Q: What are the starting sequences, and how does the design sit on its target?

The target, a SUI1 domain-containing protein from Heterotrichida: MSFGNSIVDDLEETTNTTNYVHVRIQKRNKRKCLTLIEGMPTDIDLKKVLKYFKKAFSCNGTIVINPETEEKIIQLTGDNRKEVEKFLKEEYIVPENCVKVHGT

The 75-residue minibinder: QSAADLLIDYMKRNGIPFRDEFFSGPKGNRALLRVFRNARERIESTSEEGRRLYEAAMAELERLVAEEEAEEAAQ

This is the structural model for those sequences.
Amino acid sequence: MSFGNSIVDDLEETTNTTNYVHVRIQKRNKRKCLTLIEGMPTDIDLKKVLKYFKKAFSCNGTIVINPETEEKIIQLTGDNRKEVEKFLKEEYIVPENCVKVHGT
Amino acid sequence: QSAADLLIDYMKRNGIPFRDEFFSGPKGNRALLRVFRNARERIESTSEEGRRLYEAAMAELERLVAEEEAEEAAQ
């Protein structure tokens, strides 16, 4: 109970701190794709983040909301995975080990 | 000028990348607290001024966030 309680509490705290931002590719067709950014912190202004991405990466984009989970997902035209990863780490949005880039 | 603003000015002067426009929303203080915590090592290792400014900004933000959370819980 108490002996395992400390270990369980650490695991729960670690689990709470391991929320990841996922950066992935979704192919639209053979030539076009979207960069999808999931799990962004909800305490920052994602509309301003999107505005910055469009200017900095010379792309278009939008924010979609999953109506069941209410999760906001940023969609960018093209493959912007490296640029997004750099932003997340250099602007300290999440700890560096909390960014997962998929679709290598 | 708040302690958080002073730290942001310091980061900009010392080449630590930071854009503050993302933190103007209703939970912006929580976001700043987290982001500064993530940047702690970079800020404090740059100079003694950075360490002092970091400590002041964190104390200010921790107080503000605690007040915001207490107010929300009372509603």

A: The binder's Phe22, in its second helix, rests against Lys48, Val49, Tyr52 and Phe87 on the target's helices. The binder's third helix runs along target loops, with Arg34 at the target's Asp43 and Val35, Asn38, Ala39 and Arg42 around the target's Tyr92. All structures and effects on binding described here are computed, not measured. Each mutant is built on, and compared with, the best design so far, called the incumbent.

Q: The first mutation is F18Y. Phe18, in a binder loop, only grazes the target's Glu91. What happens?

A: The predicted effect is strongly negative. The mutant has no reliable pose on the target, and the faint original contact does not explain why an added hydroxyl matters so much.

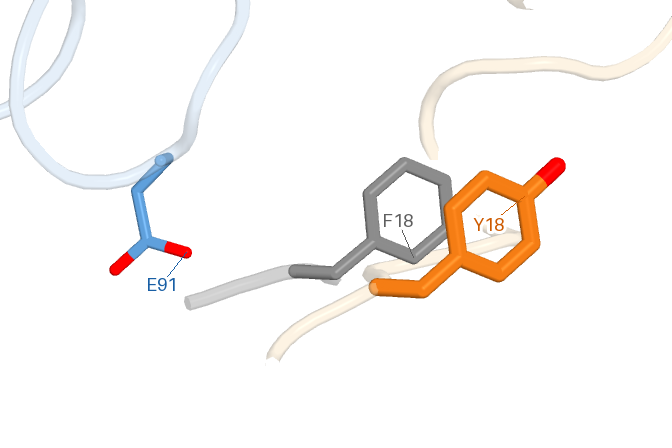
F18Y near the target's Glu91, with the old side chain gray, the new one orange and target residues blue. Each close-up shows one of several predicted models, with close polar atoms joined by dashes; only those that persist from model to model count as bonds in the text.

Q: And I16V? The binder's Ile16, also in that loop, brushes the target's Tyr92.

A: The predicted effect is neutral, so the incumbent stays. Valine settles against Tyr92, suggesting that either branched hydrophobic residue serves here.

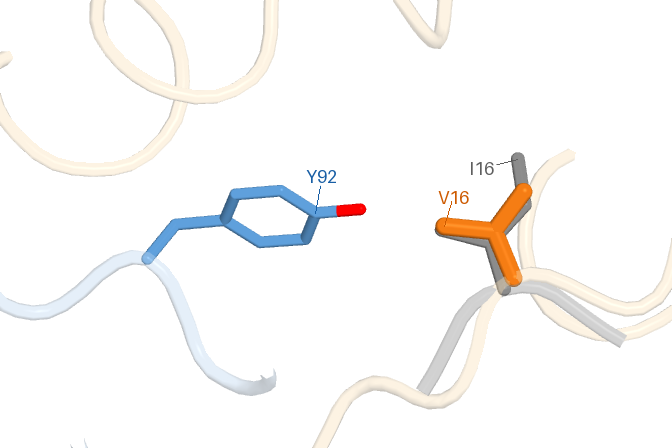
I16V beside the target's Tyr92.

Q: The binder's loop residue Arg19 lies against the target's Tyr52 and Glu91, with a backbone hydrogen bond to Glu91. What does R19Y do?

A: It has a negligible predicted effect and is not kept. Tyrosine touches both residues and hydrogen-bonds to Tyr52, but the backbone bond goes. At the target's Lys48, the binder gains packing from Glu21 and loses a hydrogen bond from Ser24. These exchanges may cancel.

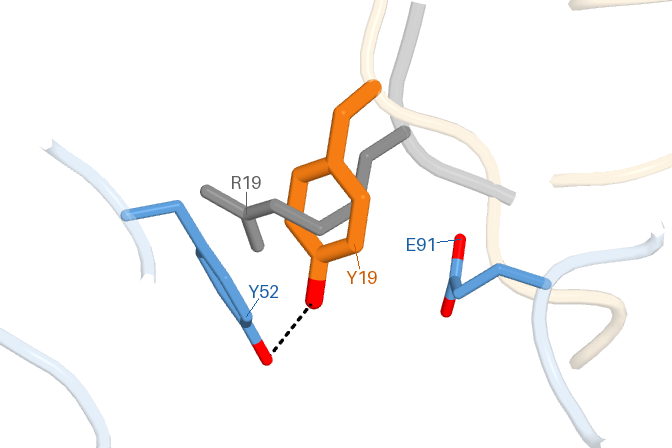
R19Y with the target's Tyr52 and Glu91.

Q: What about R19K with F22Q? Arg19 meets the target's Tyr52 and Glu91, while Phe22 covers the target's Lys48, Val49, Tyr52 and Phe87.

A: Together their predicted effect is sharply negative. Lys19 preserves arginine's contacts. Gln22 keeps a backbone hydrogen bond to the target's Asp45 and touches Ile44, but leaves all four former packing partners. A polar amide probably suits this oily patch poorly, though neither mutation is tested alone.

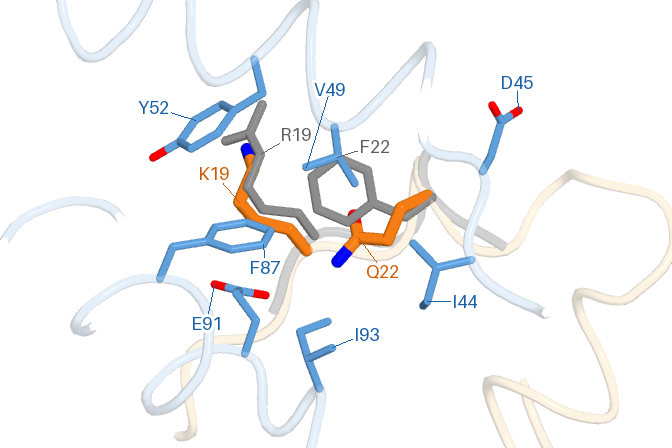
F22Q and R19K among the target's Ile44, Asp45, Val49, Tyr52, Phe87, Glu91 and Ile93.

Q: Next come F23L and A39K. Phe23, in the binder's second helix, leans on the target's Ile44, and Ala39, in the third, on the target's Tyr92.

A: The pair has a strongly negative predicted effect. Leu23 hardly reaches Ile44. Lys39 still meets Tyr92, but the binder's Val35 and Arg42 lose their hold on it, and Asn38 leaves the target's Pro95. A new salt bridge from the binder's Arg19 to Glu91 does not compensate. Lysine may crowd the site, leucine may be too short, or both.

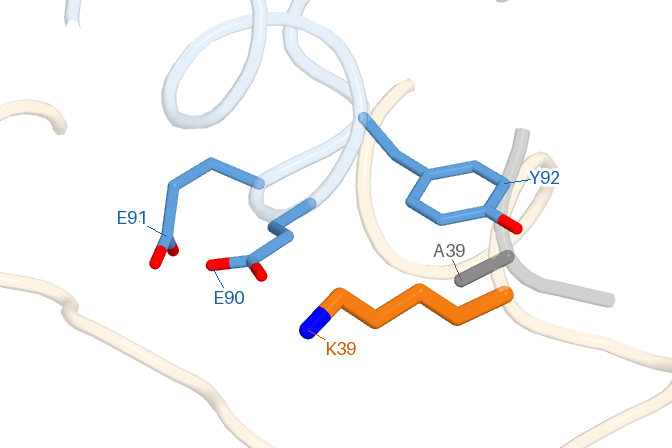
A39K near the target's Glu90, Glu91 and Tyr92.

Q: Suppose R19Y is combined with K27Y. Arg19 contacts the target's Tyr52 and Glu91, and Lys27, in a binder loop, lies against the target's Asp43.

A: The predicted effect is heavily negative. Tyr19 now packs only against Glu91, and Tyr27 scarcely meets Asp43. Since R19Y alone is neutral, the cause is probably the bulky ring at 27 or the combination.

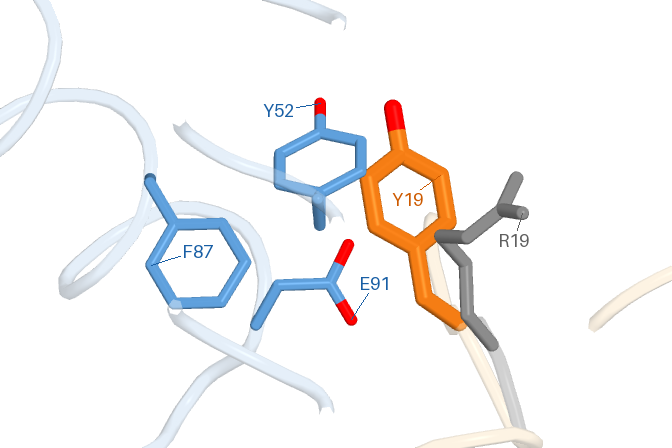
R19Y with the target's Tyr52, Phe87 and Glu91, the old binder overlaid on the new pose.

Q: Asp20, in the binder's second helix, has no lasting contact with the target. How does D20P fare?

A: Its predicted effect is positive, and it becomes the incumbent. Proline makes no steady contact either, but neighbouring Arg19 trades its backbone bond for a salt bridge to the target's Glu91 and a hydrogen bond to the target's Tyr52. The binder's Ser24 releases Lys48. Proline may stiffen the start of the helix and so position the arginine.

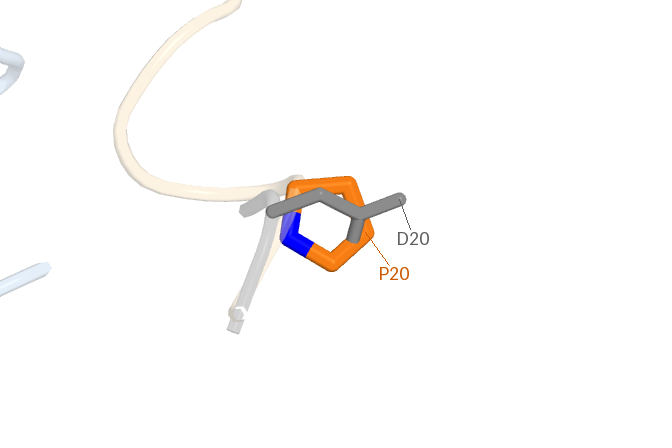
D20P, with no target residue close enough to draw.

Q: And E44Y? The binder's Glu44, in the third helix, also lacks a steady target contact.

A: Here the predicted effect is negative. Tyrosine finds no regular partner either, so the contacts offer no explanation.

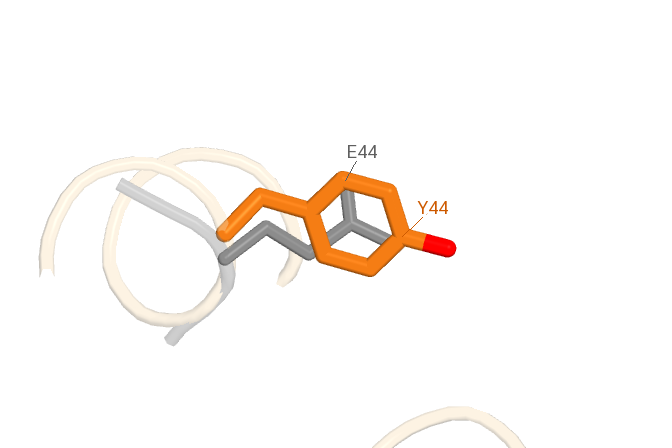
E44Y, with no target residue within drawing range.

Q: The binder's Arg34 packs against the target's Pro41, forms a salt bridge with Asp43 and hydrogen-bonds to the Ile93 backbone. What comes of R34K?

A: A large negative predicted effect. Lysine keeps the salt bridge but loses Pro41 and Ile93, and the binder's Lys27 and Ala31 come off Asp43, despite some gains around the target's Glu91 and Tyr92. Arginine's longer, forked side chain probably links two target loops in a way a single amine cannot.

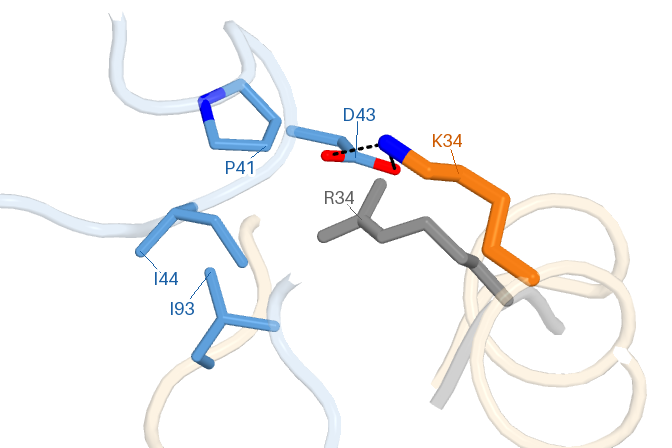
R34K with the target's Pro41, Asp43, Ile44 and Ile93.

Q: What about F23Y, where the binder's Phe23 rests on the target's Ile44?

A: The predicted effect is positive, making this the new incumbent. Tyrosine stays on Ile44, while the binder's Pro17 reaches the target's Glu90 and Phe22 reaches the target's Ile93. The hydroxyl has no evident partner, so the gain may come from a small change in seating.

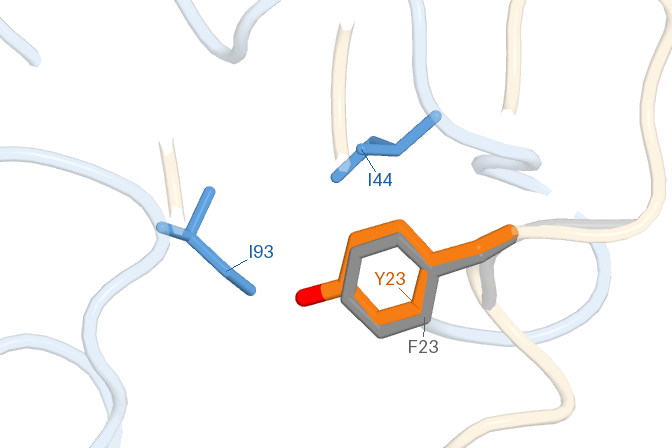
F23Y beside the target's Ile44 and Ile93.

Q: Now F22L with L32K. Phe22 touches the target's Lys48, Val49, Tyr52, Phe87 and Ile93, while Leu32, in the binder's third helix, has no steady target contact.

A: This mutant's predicted effect is positive, and both mutations carry forward. Leu22 gives up Tyr52 and Ile93, adds Ile44, and keeps the other three along with the backbone bond to Asp45. Lys32 makes no steady contact. The patch evidently accepts a nonaromatic hydrophobic residue, but the credit cannot be divided between the two.

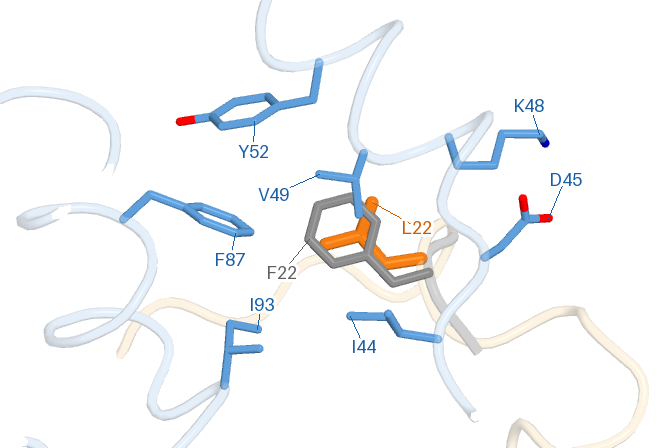
F22L among the target's Ile44, Asp45, Lys48, Val49, Tyr52, Phe87 and Ile93.

Q: How about K27R with A39S? The binder's Lys27 sits on the target's Asp43, and Ala39 on the target's Tyr92.

A: The predicted effect is strongly negative. Arg27 keeps its contact, but Ser39 barely reaches Tyr92, the binder's Arg42 loses its hydrogen bond there, and Leu22 leaves the target's Ile44. Both mutants that replace Ala39 lose the Arg42 bond, hinting that a small nonpolar residue fits best, although each carries a second mutation.

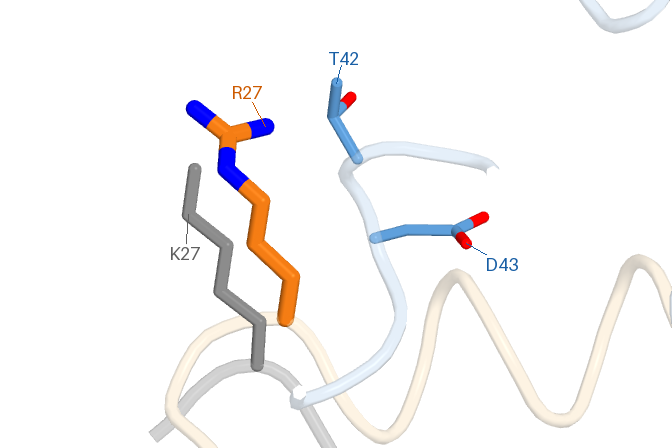
K27R near the target's Thr42 and Asp43.

Q: What does I16V do in the present incumbent, where Ile16 still grazes the target's Tyr92?

A: Again the predicted effect is neutral, and isoleucine stays. This time valine only skims Tyr92, consistent with a peripheral position.

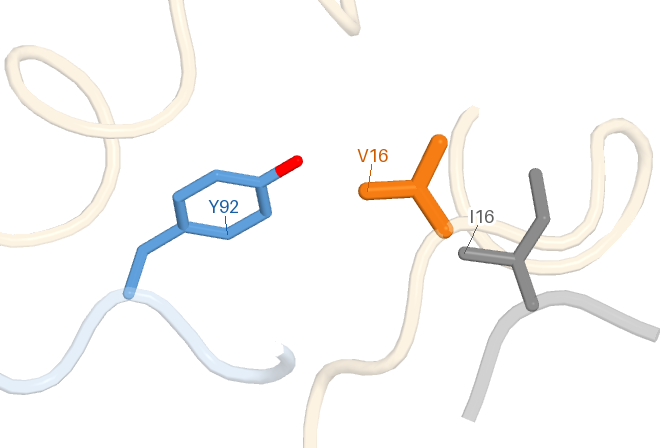
I16V next to the target's Tyr92.

Q: Take R19V with R34E. The binder's Arg19 bonds to the target's Tyr52 and Glu91, and Arg34 ties together the target's Pro41, Asp43 and Ile93.

A: For this pair the predicted effect is steeply negative. Val19 keeps the packing and makes a backbone bond to Glu91, but loses arginine's side-chain bonds. Glu34 abandons all three partners and just brushes the target's Tyr92, while the binder's Leu22 loses Ile44 and Asp45. Repulsion between Glu34 and Asp43 is a likely contributor, though it is not isolated.

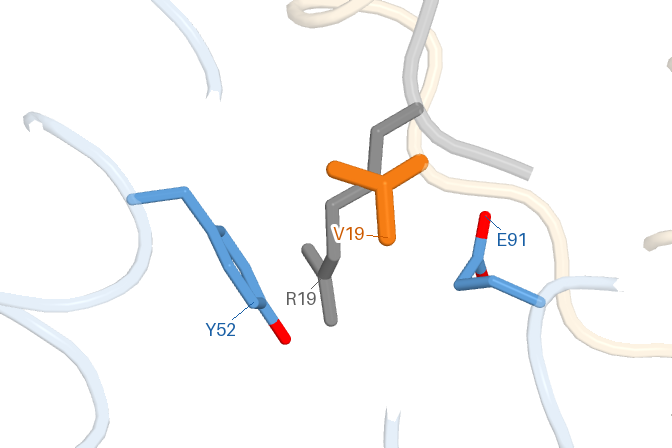
R19V with the target's Tyr52 and Glu91.

Q: And K27L, replacing the binder's lysine that lies on the target's Asp43?

A: The predicted effect is essentially nil, and the incumbent stands. Leucine packs there too, so positive charge seems unnecessary at this position.

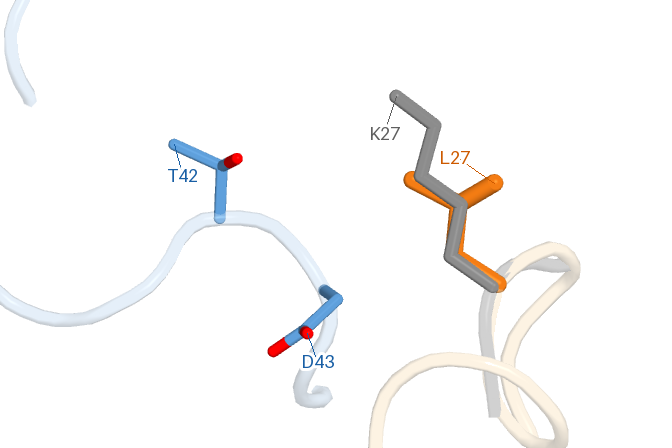
K27L near the target's Thr42 and Asp43.

Q: What of E21Y with R34K? Glu21, in the binder's second helix, grazes the target's Lys48, and Arg34 holds the target's Pro41, Asp43 and Ile93.

A: Their predicted effect is strongly negative. Tyr21 only skims the target's Lys48 and Tyr52. Lys34 again keeps Asp43 but loses the other two. R34K alone is very costly in an earlier incumbent, so it may be enough to account for this.

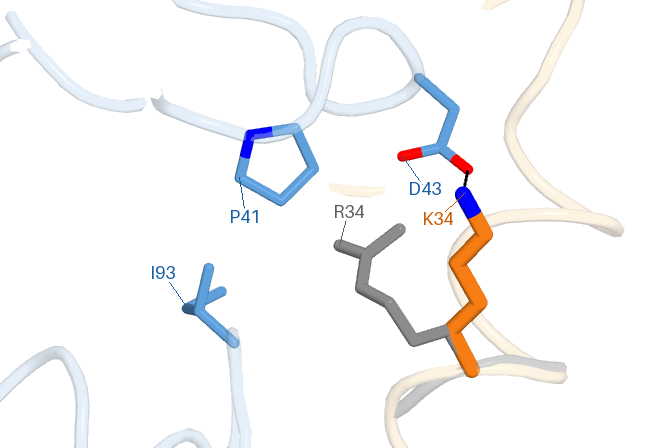
R34K beside the target's Pro41, Asp43 and Ile93.

Q: Which design is best overall?

A: The one carrying D20P, F22L, F23Y and L32K. It is predicted to be far better than the start, with a confidently modelled interface.

Its sequence: QSAADLLIDYMKRNGIPFRPELYSGPKGNRAKLRVFRNARERIESTSEEGRRLYEAAMAELERLVAEEEAEEAAQ

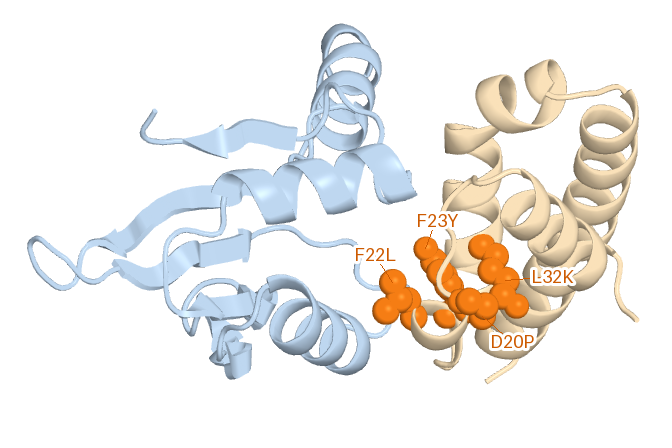
The final complex, with the target pale blue, the binder pale orange and the changed side chains as orange spheres.

Q: What does this target want from a binder?

A: The predictions favor arginine at binder position 34, spanning the target's Pro41, Asp43 and Ile93 backbone. They favor a hydrophobic residue at 22 against the target's Val49 and Phe87, and an aromatic one at 23, preferably tyrosine, on the target's Ile44. The binder's Val35, Asn38, Ala39 and Arg42 surround the target's Tyr92, while Arg19, apparently helped by Pro20, engages the target's Tyr52 and Glu91. Binder position 16 tolerates valine, and 27 tolerates leucine.

The predictions argue against lysine at 34 and tyrosine at 18 or 44. On the weaker evidence of paired mutations, they also disfavor glutamate at 34, glutamine at 22, tyrosine at 27 and replacing Ala39 with lysine or serine.